Designing a minibinder against a PIN domain protein

Target, a PIN domain-containing protein from Comamonadaceae: MPQGAAATAAPARALVLDTNIVLDWLLFGDPQAQQLQAQIDAALAAPARWQWIATQAMRDELQHVLDYAHLQPRMQYYGRTAAQILARFDAQVTLVAEAEAVPLRCGDPDDQKFIDLAVAHRAALLSKDKQVLRLRKRLARLDVLVARPMGDAILPILLPLEASNP

Starting binder, 84 residues: MSEEERERRRRELLDELESYYNDLLSDEAKIERSLERVERDLRDGSISEGEAERKIRAILRNIERMLREFREDVEAVIRKAEEL

The binder's first helix lies across the site. One end of the site holds target F28, D30, R74 and Y78. Further along are target N20, D24 and K128, a ridge formed by H64, V65, Y68, H70 and L71, and the acidic D108, D110, D111 and D129. All structures and outcomes here are model predictions, untested by experiment.

Edits always refer to the binder and lie in its first helix unless noted. Each trial is compared with the working design, the best so far.

Trial 1. Problem: What do D23Q and A29V do to the starting design? Solution: Predicted affinity is higher, and both edits enter the working design. Binder D23 formed a salt bridge with target K128 but sat near the like-charged target D24. Glutamine keeps a hydrogen bond to K128 without that repulsion. Binder A29 touched target Y68 and made a backbone hydrogen bond to H70. Valine gives up that bond but nestles among target V65, Y68 and L71. Either edit could explain the gain.

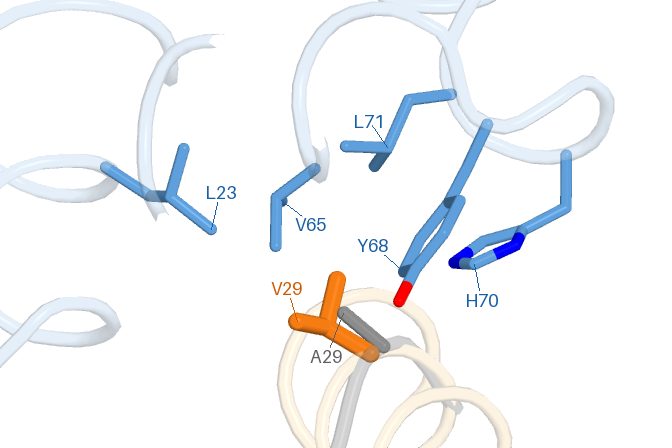
A29V beside target V65, Y68 and L71, with the old side chain gray, the new one orange and target residues blue. Here and below, any dashes link polar atoms that lie close in one sampled model; some don't hold up in repeat predictions, and the text doesn't count them.

Trial 2. Problem: How does the design respond to E28P and E32Q? Solution: Predicted affinity is much lower, so neither is kept. Both positions retain their contacts with the target's Y68/H70 patch, although binder L25 loses side-chain contact with H70. The contacts explain little. Proline, which cannot donate a backbone hydrogen bond, may disturb the helix.

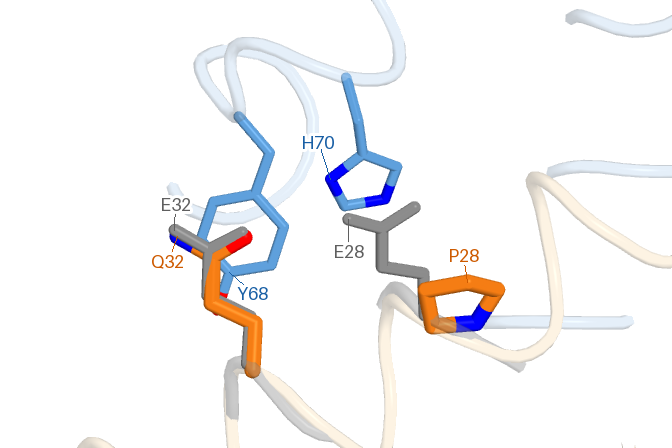
E28P and E32Q with target Y68 and H70.

Trial 3. Problem: What follows from E28L and V29Y? Solution: The pair gives much lower predicted affinity and is discarded. Leucine touches target H70 as glutamate did. Tyrosine leaves target L71 and reaches T19, N20 and L23, while binder K30 loses its salt bridge to target D108. The ring may be too large for the space valine fills.

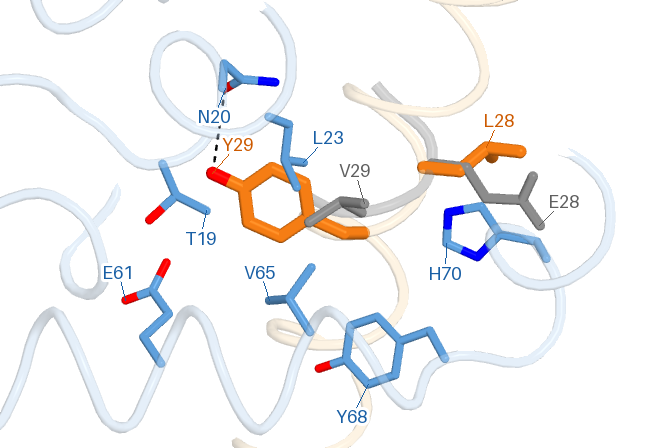
V29Y and E28L with target T19, N20, L23, V65, Y68 and H70.

Trial 4. Problem: How do Q23R and E36Q compare with the working design? Solution: They lower predicted affinity and are dropped. Arginine gains salt bridges to target D24 and D30, but replaces the hydrogen bond to target K128 with a like-charge encounter. Binder Q36 still hydrogen-bonds to target H64 and Y68 but packs less against H64. Either loss might outweigh the new bridges.

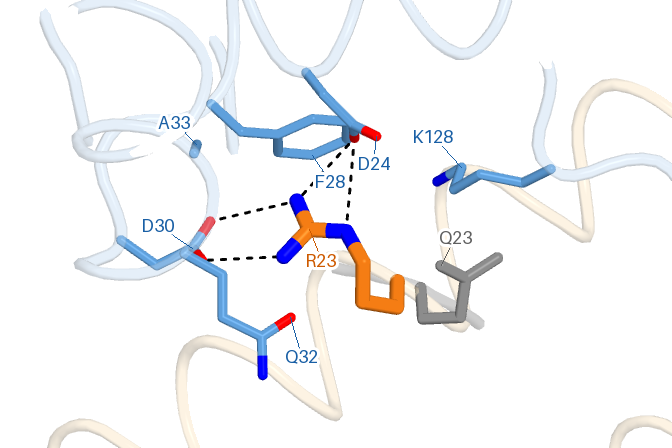
Q23R with target D24, D30 and K128.

Trial 5. Problem: What is the effect of S26L and E28G? Solution: Predicted affinity is about the same, and the working design stays. Leucine keeps serine's backbone hydrogen bond to target N20 and adds nonpolar contact with target L23 and F28. Glycine nearly loses touch with target H70. The effects may be small, or may cancel.

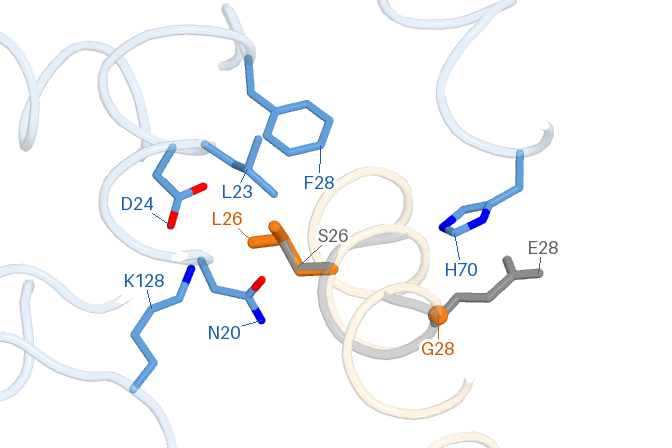
S26L and E28G with target N20, L23, F28 and H70.

Trial 6. Problem: What happens with E18L, N22Y and E36A? Solution: Predicted affinity is much lower, and the edits are rejected. The complex cannot be modelled reliably, so the new contacts are unknown. Binder E18 and N22 had made polar bonds around target D30, R74 and Y78, and binder E36 with target H64 and Y68. Disrupting both regions together is a plausible cause.

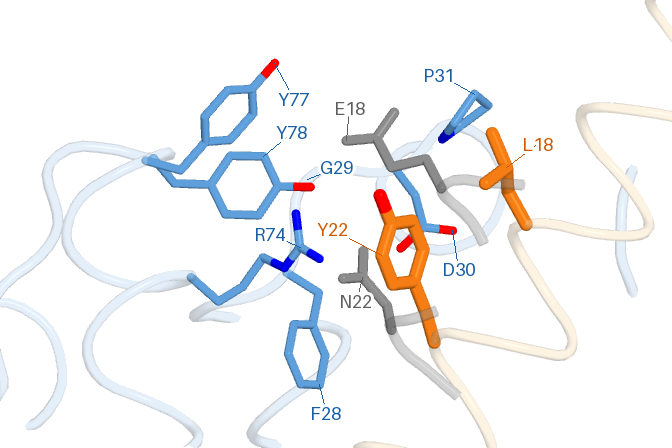
E18L and N22Y with target F28, D30, R74 and Y78.

Trial 7. Problem: Where do L14G, S26L and E28Q leave the design? Solution: Predicted affinity hardly moves, and none is kept. Binder position 14 has no lasting target contact before or after. Leucine at 26 again reaches target L23 and F28, and this time position 28 keeps its contact with target H70. Extra nonpolar contact at 26 seems to offer little.

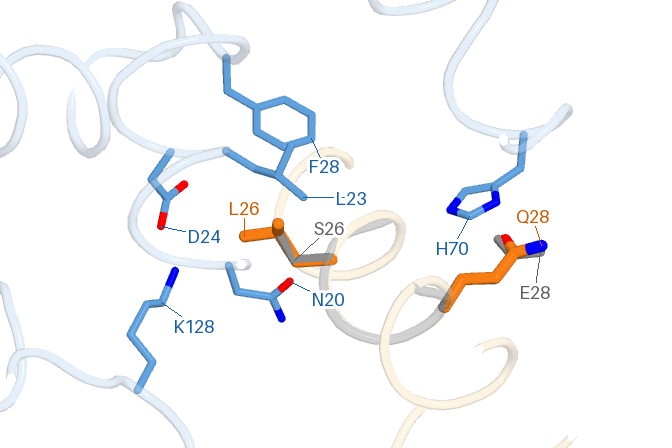
S26L and E28Q with target N20, L23, F28 and H70.

Trial 8. Problem: What comes of D15G, S26Q and R33Q? Solution: This set has higher predicted affinity, and all three join the working design. Glycine at 15 mostly gives up contact with target P31. Glutamine at 26 keeps serine's bond to target N20, touches F28, and adds hydrogen bonds to D24, K128 and the N20 backbone. Glutamine at 33 trades a salt bridge with target E61 for a hydrogen bond and loses contact with V65, but removes a positive charge near target K113. The new bonds and reduced repulsion may both help, though no edit is isolated.

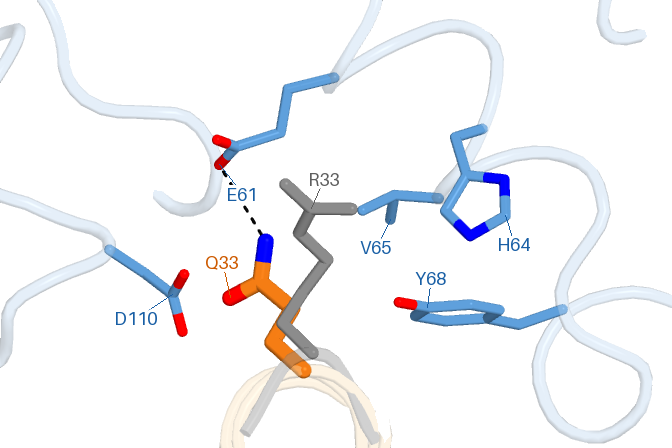
R33Q with target E61, V65 and Y68.

Trial 9. Problem: How does the design fare with S19A, L25M and E32Q? Solution: There is no clear change in predicted affinity, and the working design stands. Alanine loses serine's hydrogen bond to target D30, and glutamine loses glutamate's to target H70. Methionine reproduces leucine's contacts with target F28, H70 and R74. Binder E18 also loses its salt bridge to R74, so these polar links appear dispensable here.

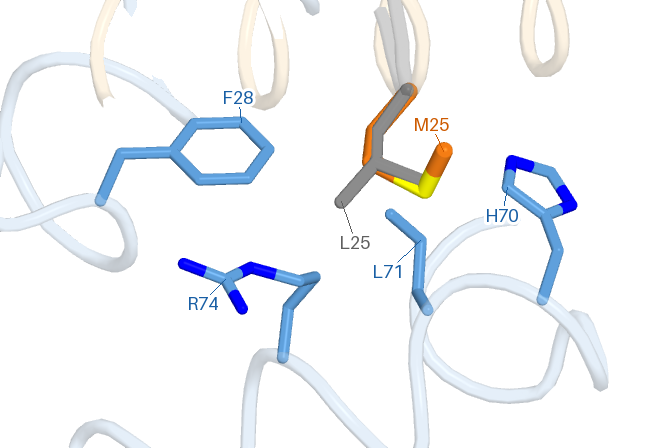
L25M with target F28, H70 and R74.

Trial 10. Problem: What do E28W, E32D and E36I bring? Solution: Predicted affinity is lower, so they are set aside. Tryptophan and aspartate preserve their positions' contacts with the target's Y68/H70 patch. Isoleucine still touches target Y68 but cannot make glutamate's hydrogen bonds to it or to H64. That loss is a likely contributor.

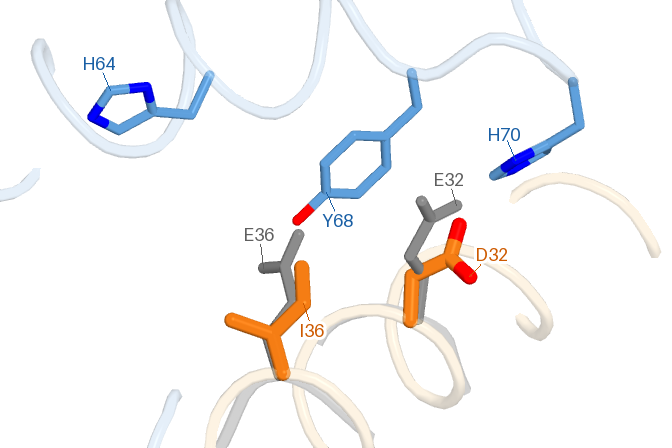
E32D and E36I with target H64, Y68 and H70.

Trial 11. Problem: What results from S19A and E36P? Solution: Much lower predicted affinity rules the pair out. Alanine again loses the bond to target D30, which was tolerated in trial 9. Proline has no lasting contact with the target, and binder L25 slips from target F28 toward L71. This suggests that proline both removes glutamate's bonds and distorts the helix.

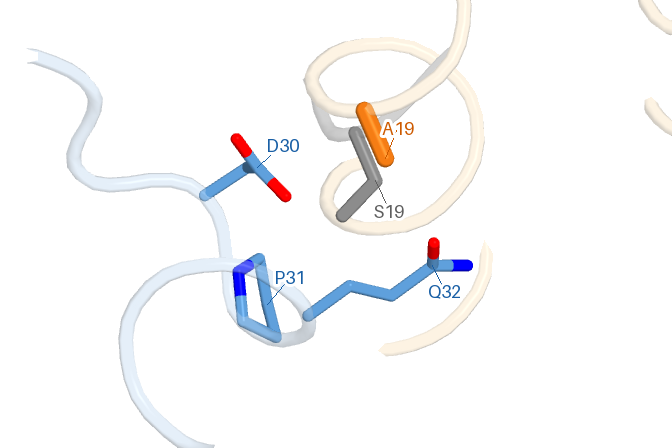
S19A with target D30, P31 and Q32.

Trial 12. Problem: How do N22D and R37E affect the design? Solution: Predicted affinity falls much lower, and neither is retained. Aspartate gains a salt bridge to target R74, but now presents a negative charge to target D30, where asparagine made a hydrogen bond. Glutamate at 37 turns a salt bridge with target D110 into another like-charge pairing. Repulsion at either or both probably explains the drop.

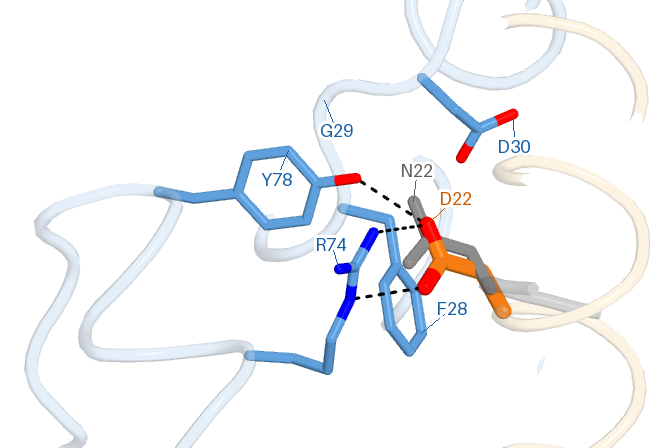
N22D with target F28, D30, R74 and Y78.

Trial 13. Problem: What is the result of Q26Y, E32A and R40N? Solution: The variant has lower predicted affinity and is dropped. Tyrosine lies against target T19, N20, L23 and V65, abandoning glutamine's hydrogen bonds to N20, D24 and K128. Binder L25 loses target F28 and binder V29 loses target L71, which suggests the ring displaces its neighbours. Alanine loses the bond to target H70, while neither residue at 40 holds a target contact.

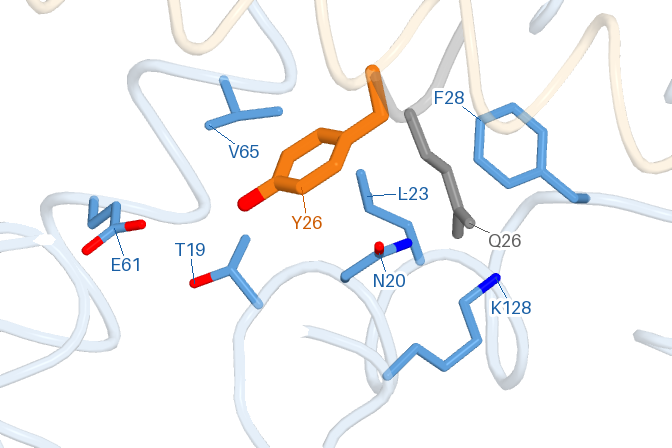
Q26Y with target T19, N20, L23, V65 and K128.

Trial 14. Problem: What about E28M with A76S, in the second helix? Solution: Predicted affinity is essentially unchanged, as is the working design. Methionine rests against target H70 just as glutamate did, and binder position 76 makes no lasting contact. Position 28 does not seem to need a charge.

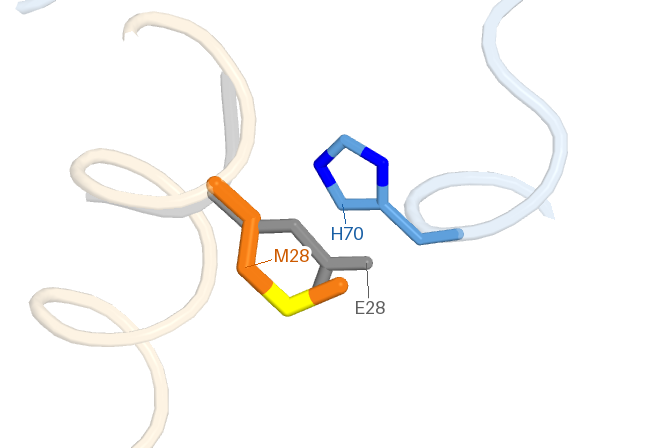
E28M with target H70.

Trial 15. Problem: What do N22T and E32Q do? Solution: They leave predicted affinity about level and are not adopted. Threonine keeps contact with target F28 and the hydrogen bond to target D30, but loses asparagine's bonds to R74 and Y78. Glutamine at 32 again loses its bond to target H70. A small neutral partner for target D30 may be enough.

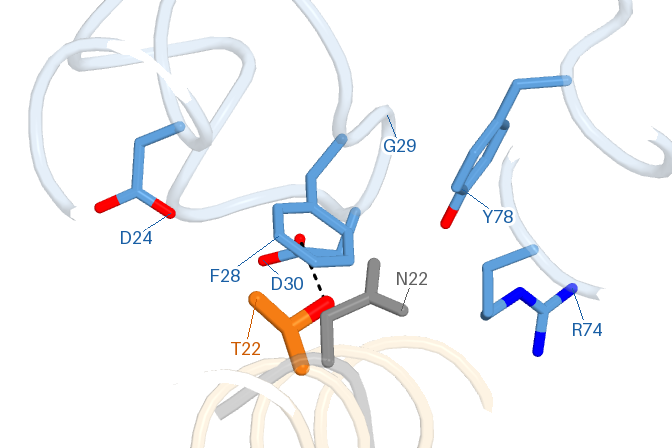
N22T with target F28, D30, R74 and Y78.

Trial 16. Problem: How do Q23L, E32I and E36L perform? Solution: Predicted affinity is lower, and the working design stays. The nonpolar side chains forfeit hydrogen bonds from binder 23 to target K128, from 32 to H70, and from 36 to H64 and Y68. Binder L25 also loses target F28 and H70. These losses probably add up.

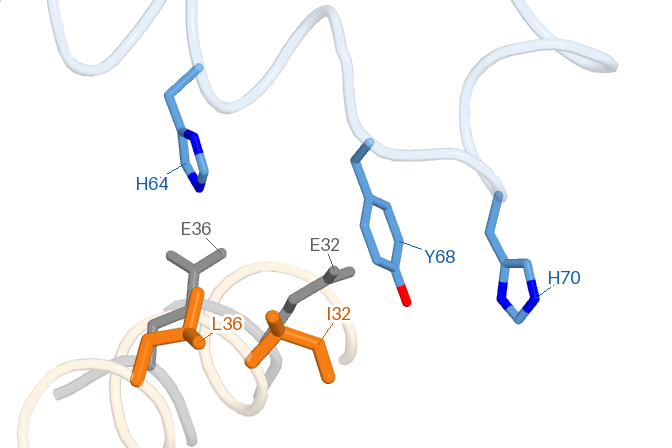
E32I and E36L with target H64, Y68 and H70.

The best design is that of trial 8, carrying D15G, D23Q, S26Q, A29V and R33Q. Its interface is confidently modelled, and its predicted affinity is much higher than the starting design's.

Final binder: MSEEERERRRRELLGELESYYNQLLQDEVKIEQSLERVERDLRDGSISEGEAERKIRAILRNIERMLREFREDVEAVIRKAEEL

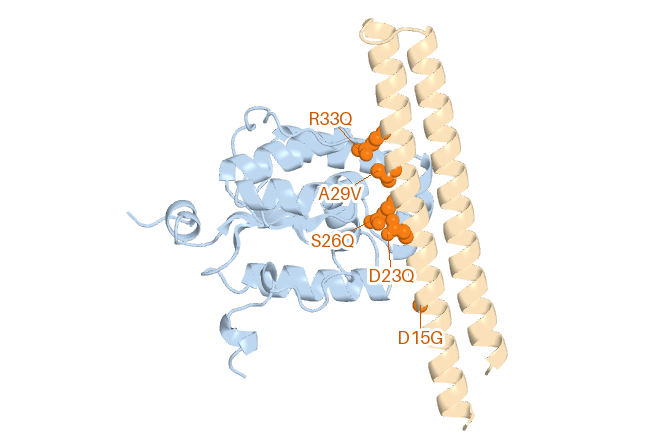
The final complex, with the target pale blue, the binder pale orange and side chains that differ from the start as orange spheres.

What does this target want from a binder? Where its opposite charges lie close together, the predictions favor neutral hydrogen-bonding side chains: glutamine at binder 23 and 26 near target D24 and K128, glutamine at 33 by target E61, and asparagine or threonine at 22 by target D30. They favor compact valine at 29 among target V65, Y68 and L71, and leucine or methionine at 25 against target F28, H70 and R74.

The predictions also support keeping binder E36 for target H64 and Y68, since every variant replacing it fares worse, and K30 and R37 for the target's acidic cluster. Binder E18, beside target R74 and Y78, is less well explored. Positions 19, 28 and 32 accept some substitutions.

The predictions disfavor proline in the binding helix, tyrosine at 22, 26 or 29, and new charges facing like charges on the target. Because edits always come in groups, these single-position preferences remain inferences.